# Designing an antibody Fv against an XRE family regulator

The target was a bacterial transcriptional regulator of the XRE family, possibly a single domain of the full protein.

Target sequence: MITELGKHLRKIRIDHGEILKNMADKLGVTSSFLSAVEIGKRNIPDGWIDNISQWYDLDQSETQALKEEAALAVTSTKINLINAGSKQRNAALIFARNFGDLSDEEAQVILNMFKGRS

Its site combined helical and loop surfaces and offered charged, polar and hydrophobic side chains. The binder was an antibody Fv with a heavy chain (HC) and a light chain (LC).

Starting design: VH: EVQLVESGGGLVQPGGSLRLSCAASGFDDDYNVFHWVRQAPGKGLEWVASIIVASGSTYYADSVKGRFTISADTSKNTAYLQMNSLRAEDTAVYYCARLKYSGGRIIPGFAYWGQGTLVTVSS VL: DIQMTQSPSSLSASVGDRVTITCRASQSIRRLLAWYQQKPGKAPKLLIYSASTLLSGVPSRFSGSRSGTDFTLTISSLQPEDFATYYCQQYLNYPYTFGQGTKVEIK

In silico complex, binder last:
């Protein structure tokens, strides 16, 4: 089943007269790898959205839409704690433990806290 | 540190063959695309061939199609250019080039170049 | 194939001059254009990618711009080390193609 990210990537290709192989070549991967990202079997690699935005001359609005769609396609994520202080480490661990129980309202509060940050 | 080192150039008669190598070192990413670019004496730059190692996809300039073959050996992080049926107009310095991969981003443009290897095709 | 037409083929300039080199694509390449500097006997050196983005470590006197299919490299105040040949290159599609080069000579 294709994700919203995958539908968007296919639209970008269609608008530029490309097939799957053309975009995969630009990203340095196989067509199978790109297809797996589009159907949600793989998380989109870091930096891909910026590369795609650059290759296809996307404006900021469309680039942001891709970032949001990529975030919704993620099934897991990692928080690197190597340089984290004690408070940041505890917050991350408590957050990970309790994330599945957040309400939509609580999630919106977290989103608002980081508004304007990448 | 990142390096590209070409080798295999030399003097060869028309119709002959040479195999160029491009040894890459210091790259710690999965982005693995090699390009060959040549420059005839006193002339401009001409792209020759590319390989996307992950997929095995290859691309060639029309001037070399059917005569040159690009390949790669991932265990050695090395690309090759097999040049057959060489002609006088193939005389050039041959450069290996790659893109820079930084912070998860592919920076387009050939940021890395080798020193070049001279191929002279002369009767 | 996408042709890149570069002008002028050569120019003479003095240290401190503002230098402008142009490159025109035969069709839209969006912003997928790079600029290279090459000194005799050396490999080319990437200066600019995506038409206007300087590679890290390139002096700020270099800049690039785009107007449609016309691309410009500007050196705001020419320095002695800037005497070289400059090439544009499109990377929208294979075959990748270069302009024929612009030689910048000391006057």
């Amino acid at each position: 089943m294709i994700t919203e990210l995958g539908k968007h990537l296919r639209k970008i290709r269609i608008d530029h007269g490309e097939i799957l192989k053309n975009m995969a070549d630009k990203l340095g991967v196989t067509s199978s790898f790109l297809s797996a990202v589009e159907i949600g079997k793989r998380n989109i690699p870091d930096g891909w959205i910026d590369n795609i935005s650059q290759w296809y001359d996307l404006d900021q609005s469309e680039t942001q839409a891709l970032k949001e769609e990529a975030a919704l396609a993620v099934t897991s994520t990692k928080i690197n704690l190597i340089n984290a202080g004690s408070k940041q480490r505890n917050a991350a661990l408590i957050f990970a433990r309790n994330f599945g129980d957040l309400s939509d309202e609580e999630a919106q509060v977290i989103l608002n806290m980081f508004k304007g940050r990448s | 540190e990142v390096q590209l080192v070409e080798s295999g150039g030399g003097l060869v008669q028309p119709g002959g063959s040479l195999r160029l190598s491009c040894a890459a070192s210091g790259f710690d990413d999965d982005y693995n695309v090699f390009h060959w670019v040549r420059q005839a004496p006193g002339k401009g730059l001409e792209w020759v061939a590319s390989i996307i190692v992950a997929s095995g996809s290859t691309y060639y300039a029309d001037s070399v199609k059917g005569r040159f073959t690009i390949s790669a050996d991932t265990s050695k992080n090395t690309a090759y250019l097999q040049m057959n049926s060489l002609r006088a107009e193939d005389t050039a310095v041959y450069y290996c080039a790659r893109l820079k991969y930084s912070g998860g981003r592919i920076i387009p443009g050939f940021a890395y170049w080798g020193q070049g290897t001279l191929v002279t095709v002369s009767s | 194939d996408i042709q890149m037409t570069q002008s002028p083929s050569s120019l003479s300039a003095s240290v401190g001059d503002r230098v402008t080199i142009t490159c025109r694509a035969s069709q839209s390449i969006r912003r997928l254009l790079a600029w290279y500097q090459q000194k005799p006997g050396k490999a080319p050196k990437l200066l600019i990618y995506s038409a206007s983005t300087l590679l890290s470590g390139v002096p700020s006197r270099f800049s690039g711009s785009r107007s449609g299919t016309d691309f410009t490299l500007t050196i705001s105040s020419l320095q002695p080390e800037d005497f070289a040949t400059y090439y544009c290159q499109q990377y929208l599609n294979y075959p990748y193609t270069f302009g024929q080069g612009t030689k910048v000579e000391i006057k």

Numbering runs sequentially along each chain and follows no antibody scheme. Binder residues carry HC or LC, and all others belong to the target. Structures and the effects of edits were all computed, not measured. Each design was compared with the best so far, called the template.

Design 1. For LC tyrosine 91 to isoleucine, the predicted binding outcome was a large gain over the starting design. LC Tyr91, in CDR-L3, had packed against Trp55, and the isoleucine did the same. A smaller, branched hydrophobic side chain may have fitted more easily beside the indole ring, but the contacts alone did not explain the gain. This design became the template.

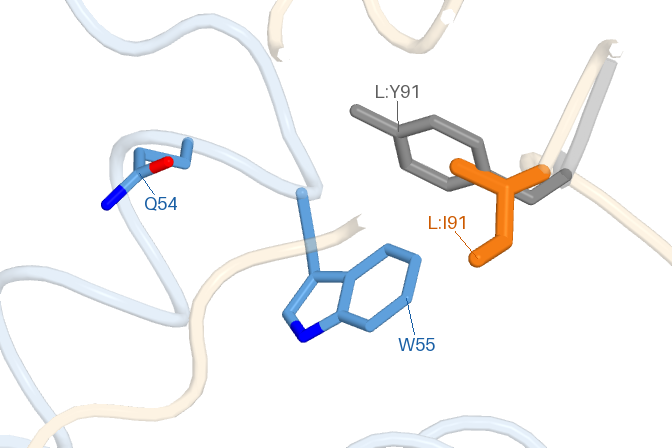
LC tyrosine 91 to isoleucine near Gln54 and Trp55, with the old side chain gray, the new one orange and target residues blue. Each close-up shows one of several predicted models, with close polar atoms joined by dashes; only those that persist from model to model count as bonds in the text.

Design 2. The variant combining HC serine 55 to histidine with HC tyrosine 59 to aspartate was predicted to bind far less strongly than the template. In CDR-H2, HC Ser55 had rested against Thr30, while HC Tyr59 had hydrogen-bonded to Lys21 and Asp25 and packed on the latter. The variant could not be placed reliably, so its contacts were unknown. Replacing a ring with a negative charge near Asp25 was a plausible cause, but the two edits were not separated.

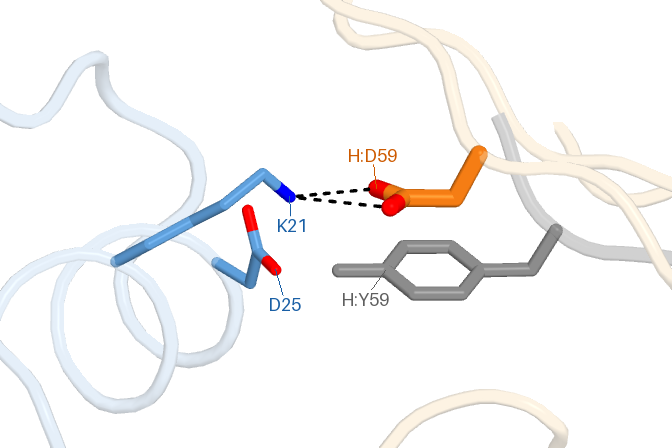
HC tyrosine 59 to aspartate, with Lys21 and Asp25.

Design 3. Modelled with the target, the variant carrying HC serine 55 to aspartate and LC arginine 31 to tyrosine seemed a much weaker binder. The original residues had lain against Thr30 and Asp57, respectively, and again no trustworthy bound arrangement emerged. Both edits made the binder more negative, which may have suited this aspartate-bearing site poorly. Designs 2 and 3 both replaced HC Ser55, but neither isolated its role.

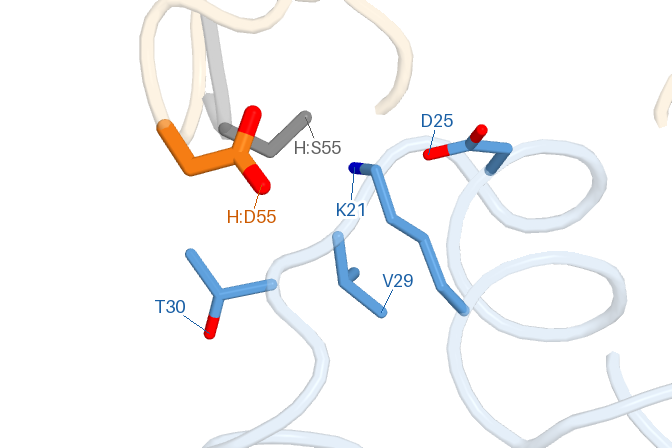
HC serine 55 to aspartate, with Lys21, Asp25, Val29 and Thr30.

Design 4. Next came HC alanine 54 to glycine with LC arginine 30 to glycine, a pair that helped predicted binding. HC Ala54 had only brushed Gly28, Val29 and Thr30, and the glycine just grazed Thr30. LC Arg30, in CDR-L1, had packed on His16, Tyr56 and Asp57 and hydrogen-bonded to the Trp55 backbone, whereas its replacement kept only a faint touch on Asp57.

Elsewhere, HC Ile106 took up packing on Trp55 as HC Pro108 and LC Ile91 withdrew. LC Arg31 shifted its packing from Asp57 to Gln54, which LC Leu32 also reached. Removing side chains may have let the Fv settle differently, though neither edit could claim the credit alone. Both were carried into the new template.

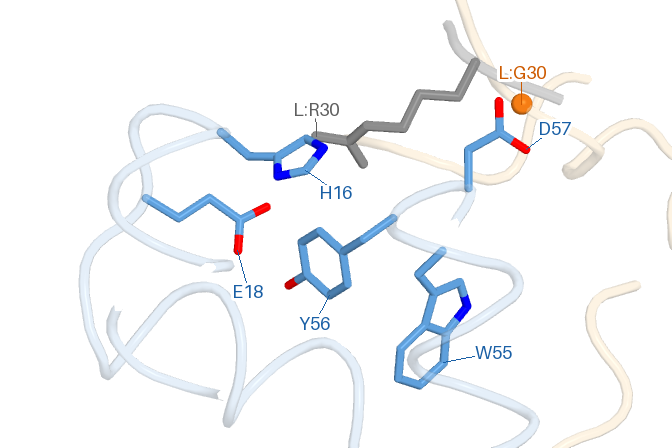
LC arginine 30 to glycine, with His16, Glu18, Trp55, Tyr56 and Asp57.

Design 5. Given LC leucine 92 to methionine and LC asparagine 93 to lysine, predicted binding dropped. In CDR-L3, LC Leu92 had packed on Trp55 and LC Asn93 had hydrogen-bonded to Lys26. The methionine packed on His16 instead and bonded to Lys26 through its backbone, while the new lysine scarcely reached His16. Lost packing on Trp55 or the replacement of a side chain able to accept a hydrogen bond from Lys26 could each have been responsible.

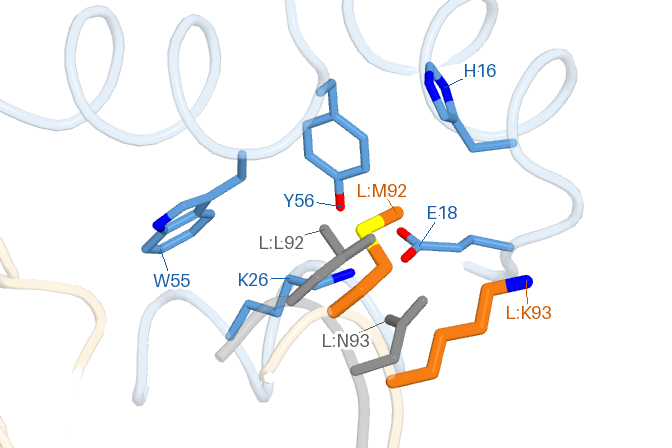
LC leucine 92 to methionine and LC asparagine 93 to lysine, with His16, Glu18, Lys26, Trp55 and Tyr56.

Design 6. The HC arginine 105 to tyrosine variant was expected to bind more strongly than the template. This CDR-H3 arginine had formed a salt bridge with Asp50 at the start, but by now it only skimmed the surface. Tyrosine packed on Gly47, Asp50, Asn51 and Gln54 and hydrogen-bonded to Gln54. Neighbouring HC Gly104 gained a backbone-to-backbone hydrogen bond with Trp48, while LC Arg31 and LC Arg66 lost salt bridges to Asp57. A flat ring with a polar tip apparently suited this patch better than a flexible charged chain. This design became the template.

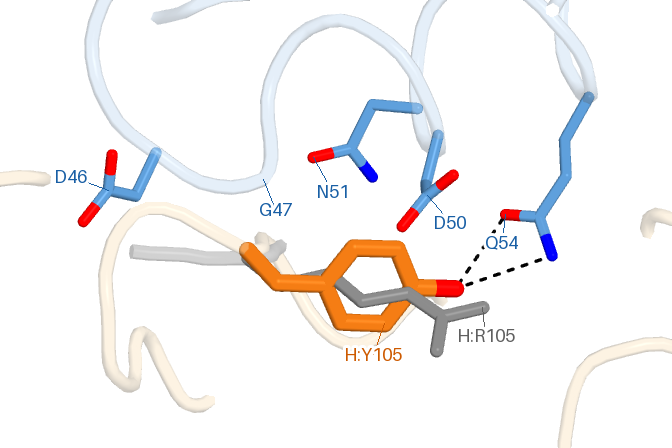
HC arginine 105 to tyrosine, with Asp46, Gly47, Asp50, Asn51 and Gln54.

Design 7. For LC glycine 30 to arginine, the computed binding outcome was a large loss. The glycine had made no lasting contact, and arginine recovered its old ones with His16, Tyr56, Asp57 and the Trp55 backbone. However, HC Gly104 lost its bond to Trp48, HC Tyr105 left Gly47 and LC Leu32 left Gln54. The long side chain seemed to gain local contacts at the expense of the wider fit. This reversal supported keeping glycine here.

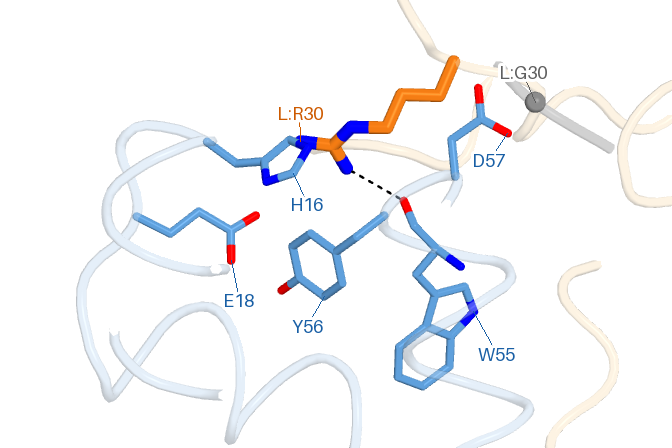
LC glycine 30 to arginine, with His16, Glu18, Trp55, Tyr56 and Asp57.

Design 8. The LC leucine 32 to asparagine variant was predicted to bind about as strongly as the template. Leucine, in CDR-L1, had packed on Gln54 and Trp55. Asparagine still packed on Trp55 and hydrogen-bonded to its backbone and to Gln54. The HC Gly104 bond to Trp48 and HC Tyr105 packing on Gly47 disappeared, so the new polar contacts may simply have offset those losses. The template kept leucine.

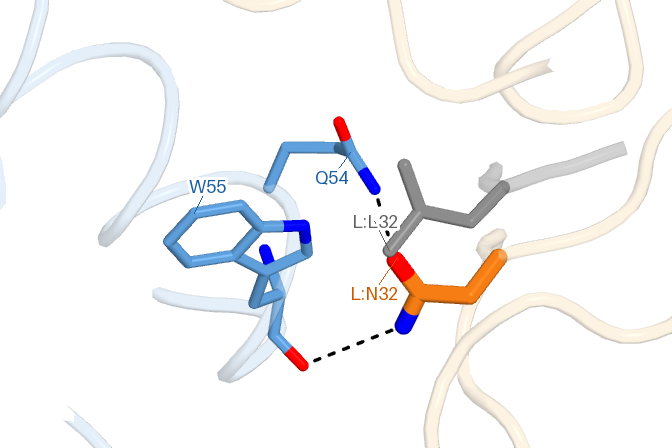
LC leucine 32 to asparagine, with Gln54 and Trp55.

Design 9. In the modelled complex, the HC tyrosine 105 to tryptophan variant appeared a far weaker binder. Tryptophan still packed on Asp50, Asn51 and Gln54, but lacked tyrosine's contact with Gly47 and its hydrogen bond to Gln54. HC Gly104 also lost Trp48, and LC Leu92 lost Trp55. Being aromatic was evidently not enough, perhaps because the larger ring changed the fit and had no hydroxyl.

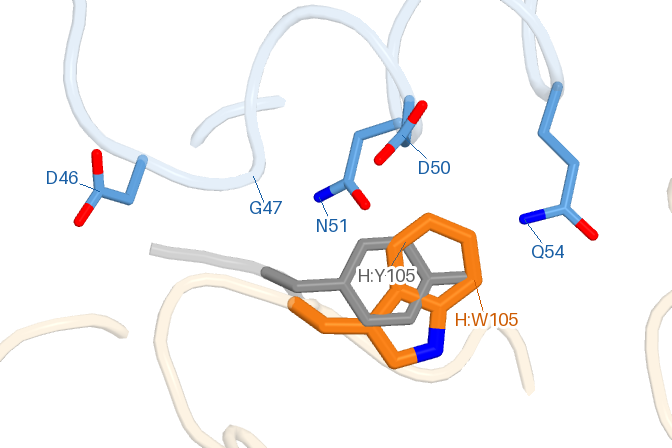
HC tyrosine 105 to tryptophan, with Asp46, Gly47, Asp50, Asn51 and Gln54.

Design 10. Another edit at that position, HC tyrosine 105 to serine, greatly hurt predicted binding. Tyrosine's packing and hydrogen bond gave way to glancing contacts with Asp46, Gly47 and Asn51, and the HC Gly104 bond to Trp48 vanished. Serine offered a hydroxyl with little reach. Together, the variants here suggested that both tyrosine's shape and the placement of its polar tip mattered.

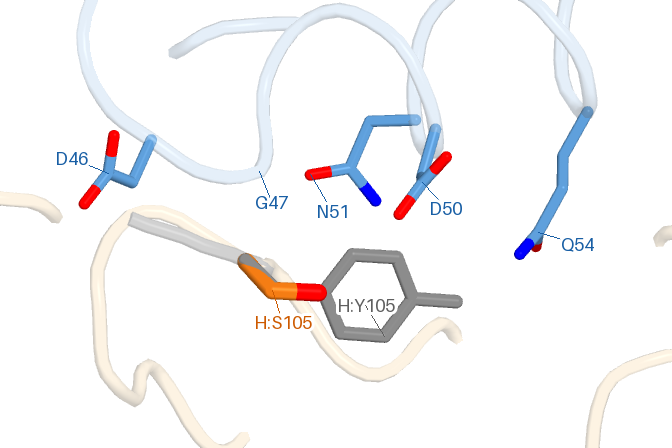
HC tyrosine 105 to serine, with Asp46, Gly47, Asp50, Asn51 and Gln54.

Design 11. With HC tyrosine 101 to isoleucine, computed binding fell. The tyrosine had only lightly touched Pro45 and Trp48, and isoleucine held no stable contact. Salt bridges to Asp57 returned, but HC Gly104 lost Trp48, HC Tyr105 lost Gly47 and LC Leu92 lost Trp55. The ring may have supported the shape of CDR-H3 despite contributing little directly.

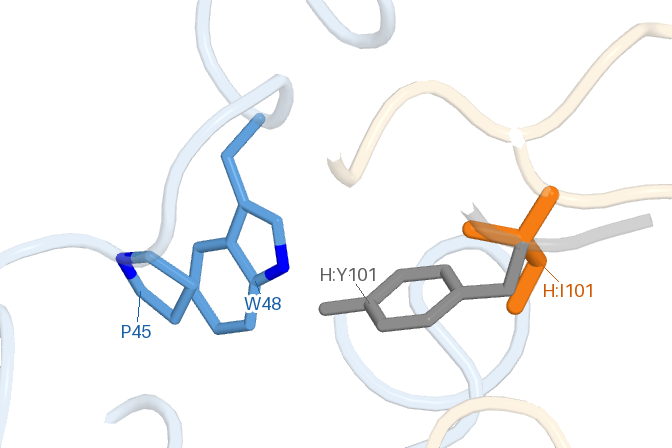
HC tyrosine 101 to isoleucine, with Pro45 and Trp48.

Design 12. Combining LC glycine 30 to arginine with LC leucine 32 to asparagine was expected to give much weaker binding than the template. Where glycine had stood clear, arginine packed on His16, Tyr56 and Asp57. Asparagine traded leucine's packing for hydrogen bonds to Gln54 and the Trp55 backbone. The same three contacts were lost as in design 11. Since asparagine alone had been neutral and arginine alone very costly, arginine was the likelier cause.

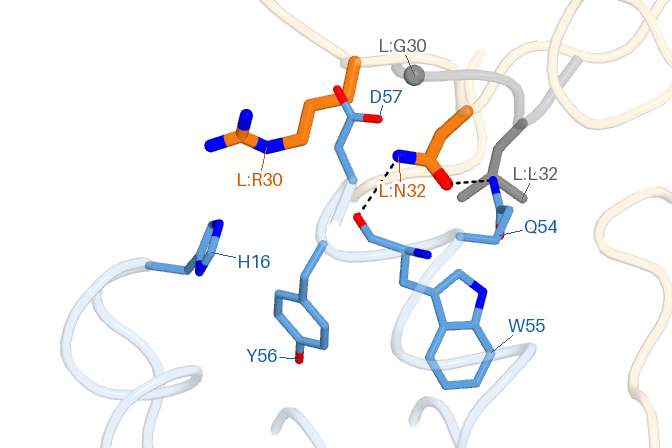
LC glycine 30 to arginine and LC leucine 32 to asparagine, with His16, Gln54, Trp55, Tyr56 and Asp57.

Design 13. For LC serine 50 to alanine, the predicted binding outcome was essentially no change. This CDR-L2 serine had hydrogen-bonded to Gln54, which alanine only grazed, and LC Arg66 regained its salt bridge with Asp57. The serine's bond seemed dispensable, or else was compensated. The template was unchanged.

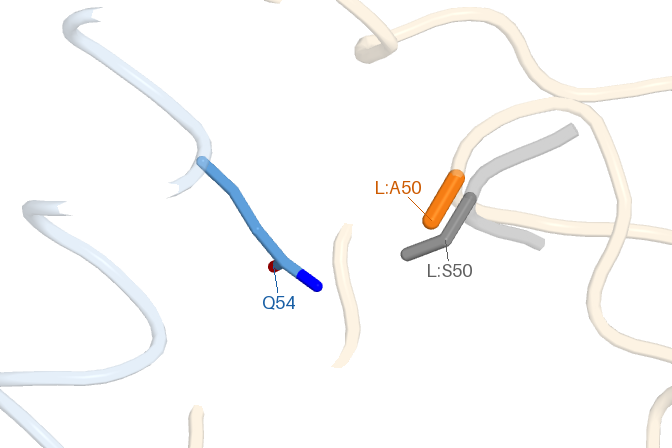
LC serine 50 to alanine, with Gln54.

Design 14. The HC glycine 104 to alanine variant was predicted to bind less strongly than the template. Alanine packed on Pro45 and Asp46 but lacked glycine's backbone hydrogen bond with Trp48. Even a methyl group can restrict a loop's conformation or block a close backbone approach, and either might have happened here.

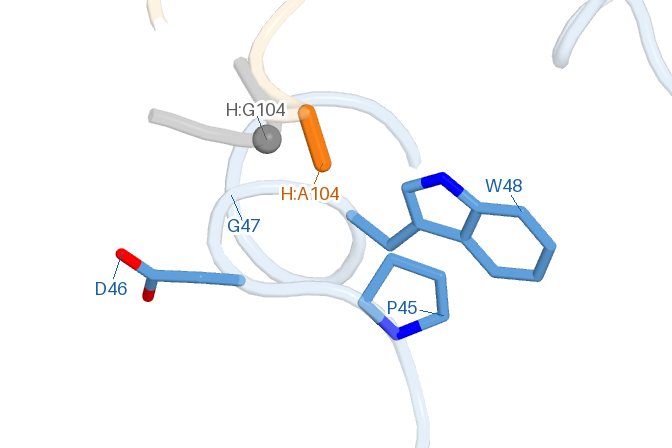
HC glycine 104 to alanine, with Pro45, Asp46, Gly47 and Trp48.

Design 15. Modelled with the target, the HC serine 57 to aspartate variant seemed a much weaker binder. Serine, in CDR-H2, had hydrogen-bonded to both Lys21 and Asp25. Aspartate lay against them without those bonds and brought its negative charge close to that of Asp25. Repulsion probably outweighed any attraction to Lys21, and a new bond from HC Tyr59 to that lysine did not make up the loss.

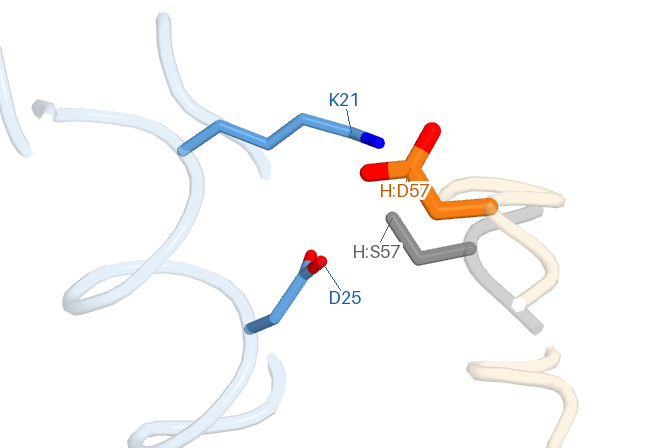
HC serine 57 to aspartate, with Lys21 and Asp25.

Design 6 was the best overall, with a confidently modelled interface and far better predicted binding than the starting design. It carried LC tyrosine 91 to isoleucine, HC alanine 54 to glycine, LC arginine 30 to glycine and HC arginine 105 to tyrosine.

Final design: VH: EVQLVESGGGLVQPGGSLRLSCAASGFDDDYNVFHWVRQAPGKGLEWVASIIVGSGSTYYADSVKGRFTISADTSKNTAYLQMNSLRAEDTAVYYCARLKYSGGYIIPGFAYWGQGTLVTVSS VL: DIQMTQSPSSLSASVGDRVTITCRASQSIGRLLAWYQQKPGKAPKLLIYSASTLLSGVPSRFSGSRSGTDFTLTISSLQPEDFATYYCQQILNYPYTFGQGTKVEIK

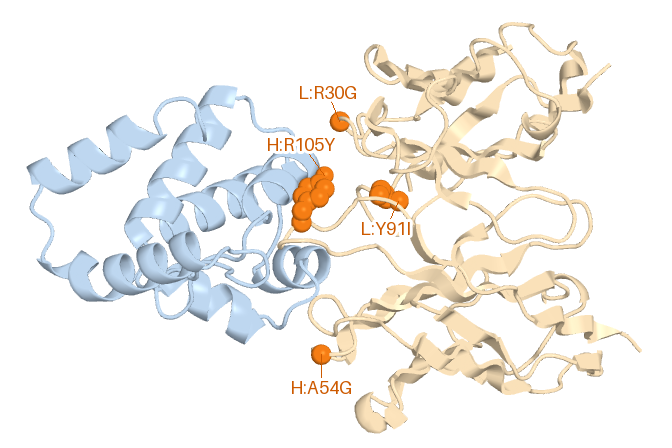
The whole final complex, with the target pale blue, the binder pale orange and side chains that differ from the start as orange spheres.

The predictions favored a close CDR-H3 fit, with tyrosine at HC 105 lying across Gly47, Asp50, Asn51 and Gln54, glycine at HC 104 meeting the Trp48 backbone, and tyrosine retained at HC 101. Hydrophobic HC Ile106, LC Leu32 and LC Leu92 covered Trp55, and isoleucine was preferred to tyrosine at nearby LC 91. Neutral hydrogen-bonding side chains served the charged residues: HC Ser57 at Lys21 and Asp25, HC Tyr59 at Asp25, and LC Asn93 at Lys26. Asparagine at LC 32 and alanine at LC 50 were each tolerated.

The predictions disfavored arginine in place of glycine at LC 30, negative charge beside Asp25, a side chain at HC 104, and tryptophan or serine at HC 105. Extra salt bridges to Asp57 never accompanied a predicted gain, so the fit of the whole interface was a better guide than any added contact.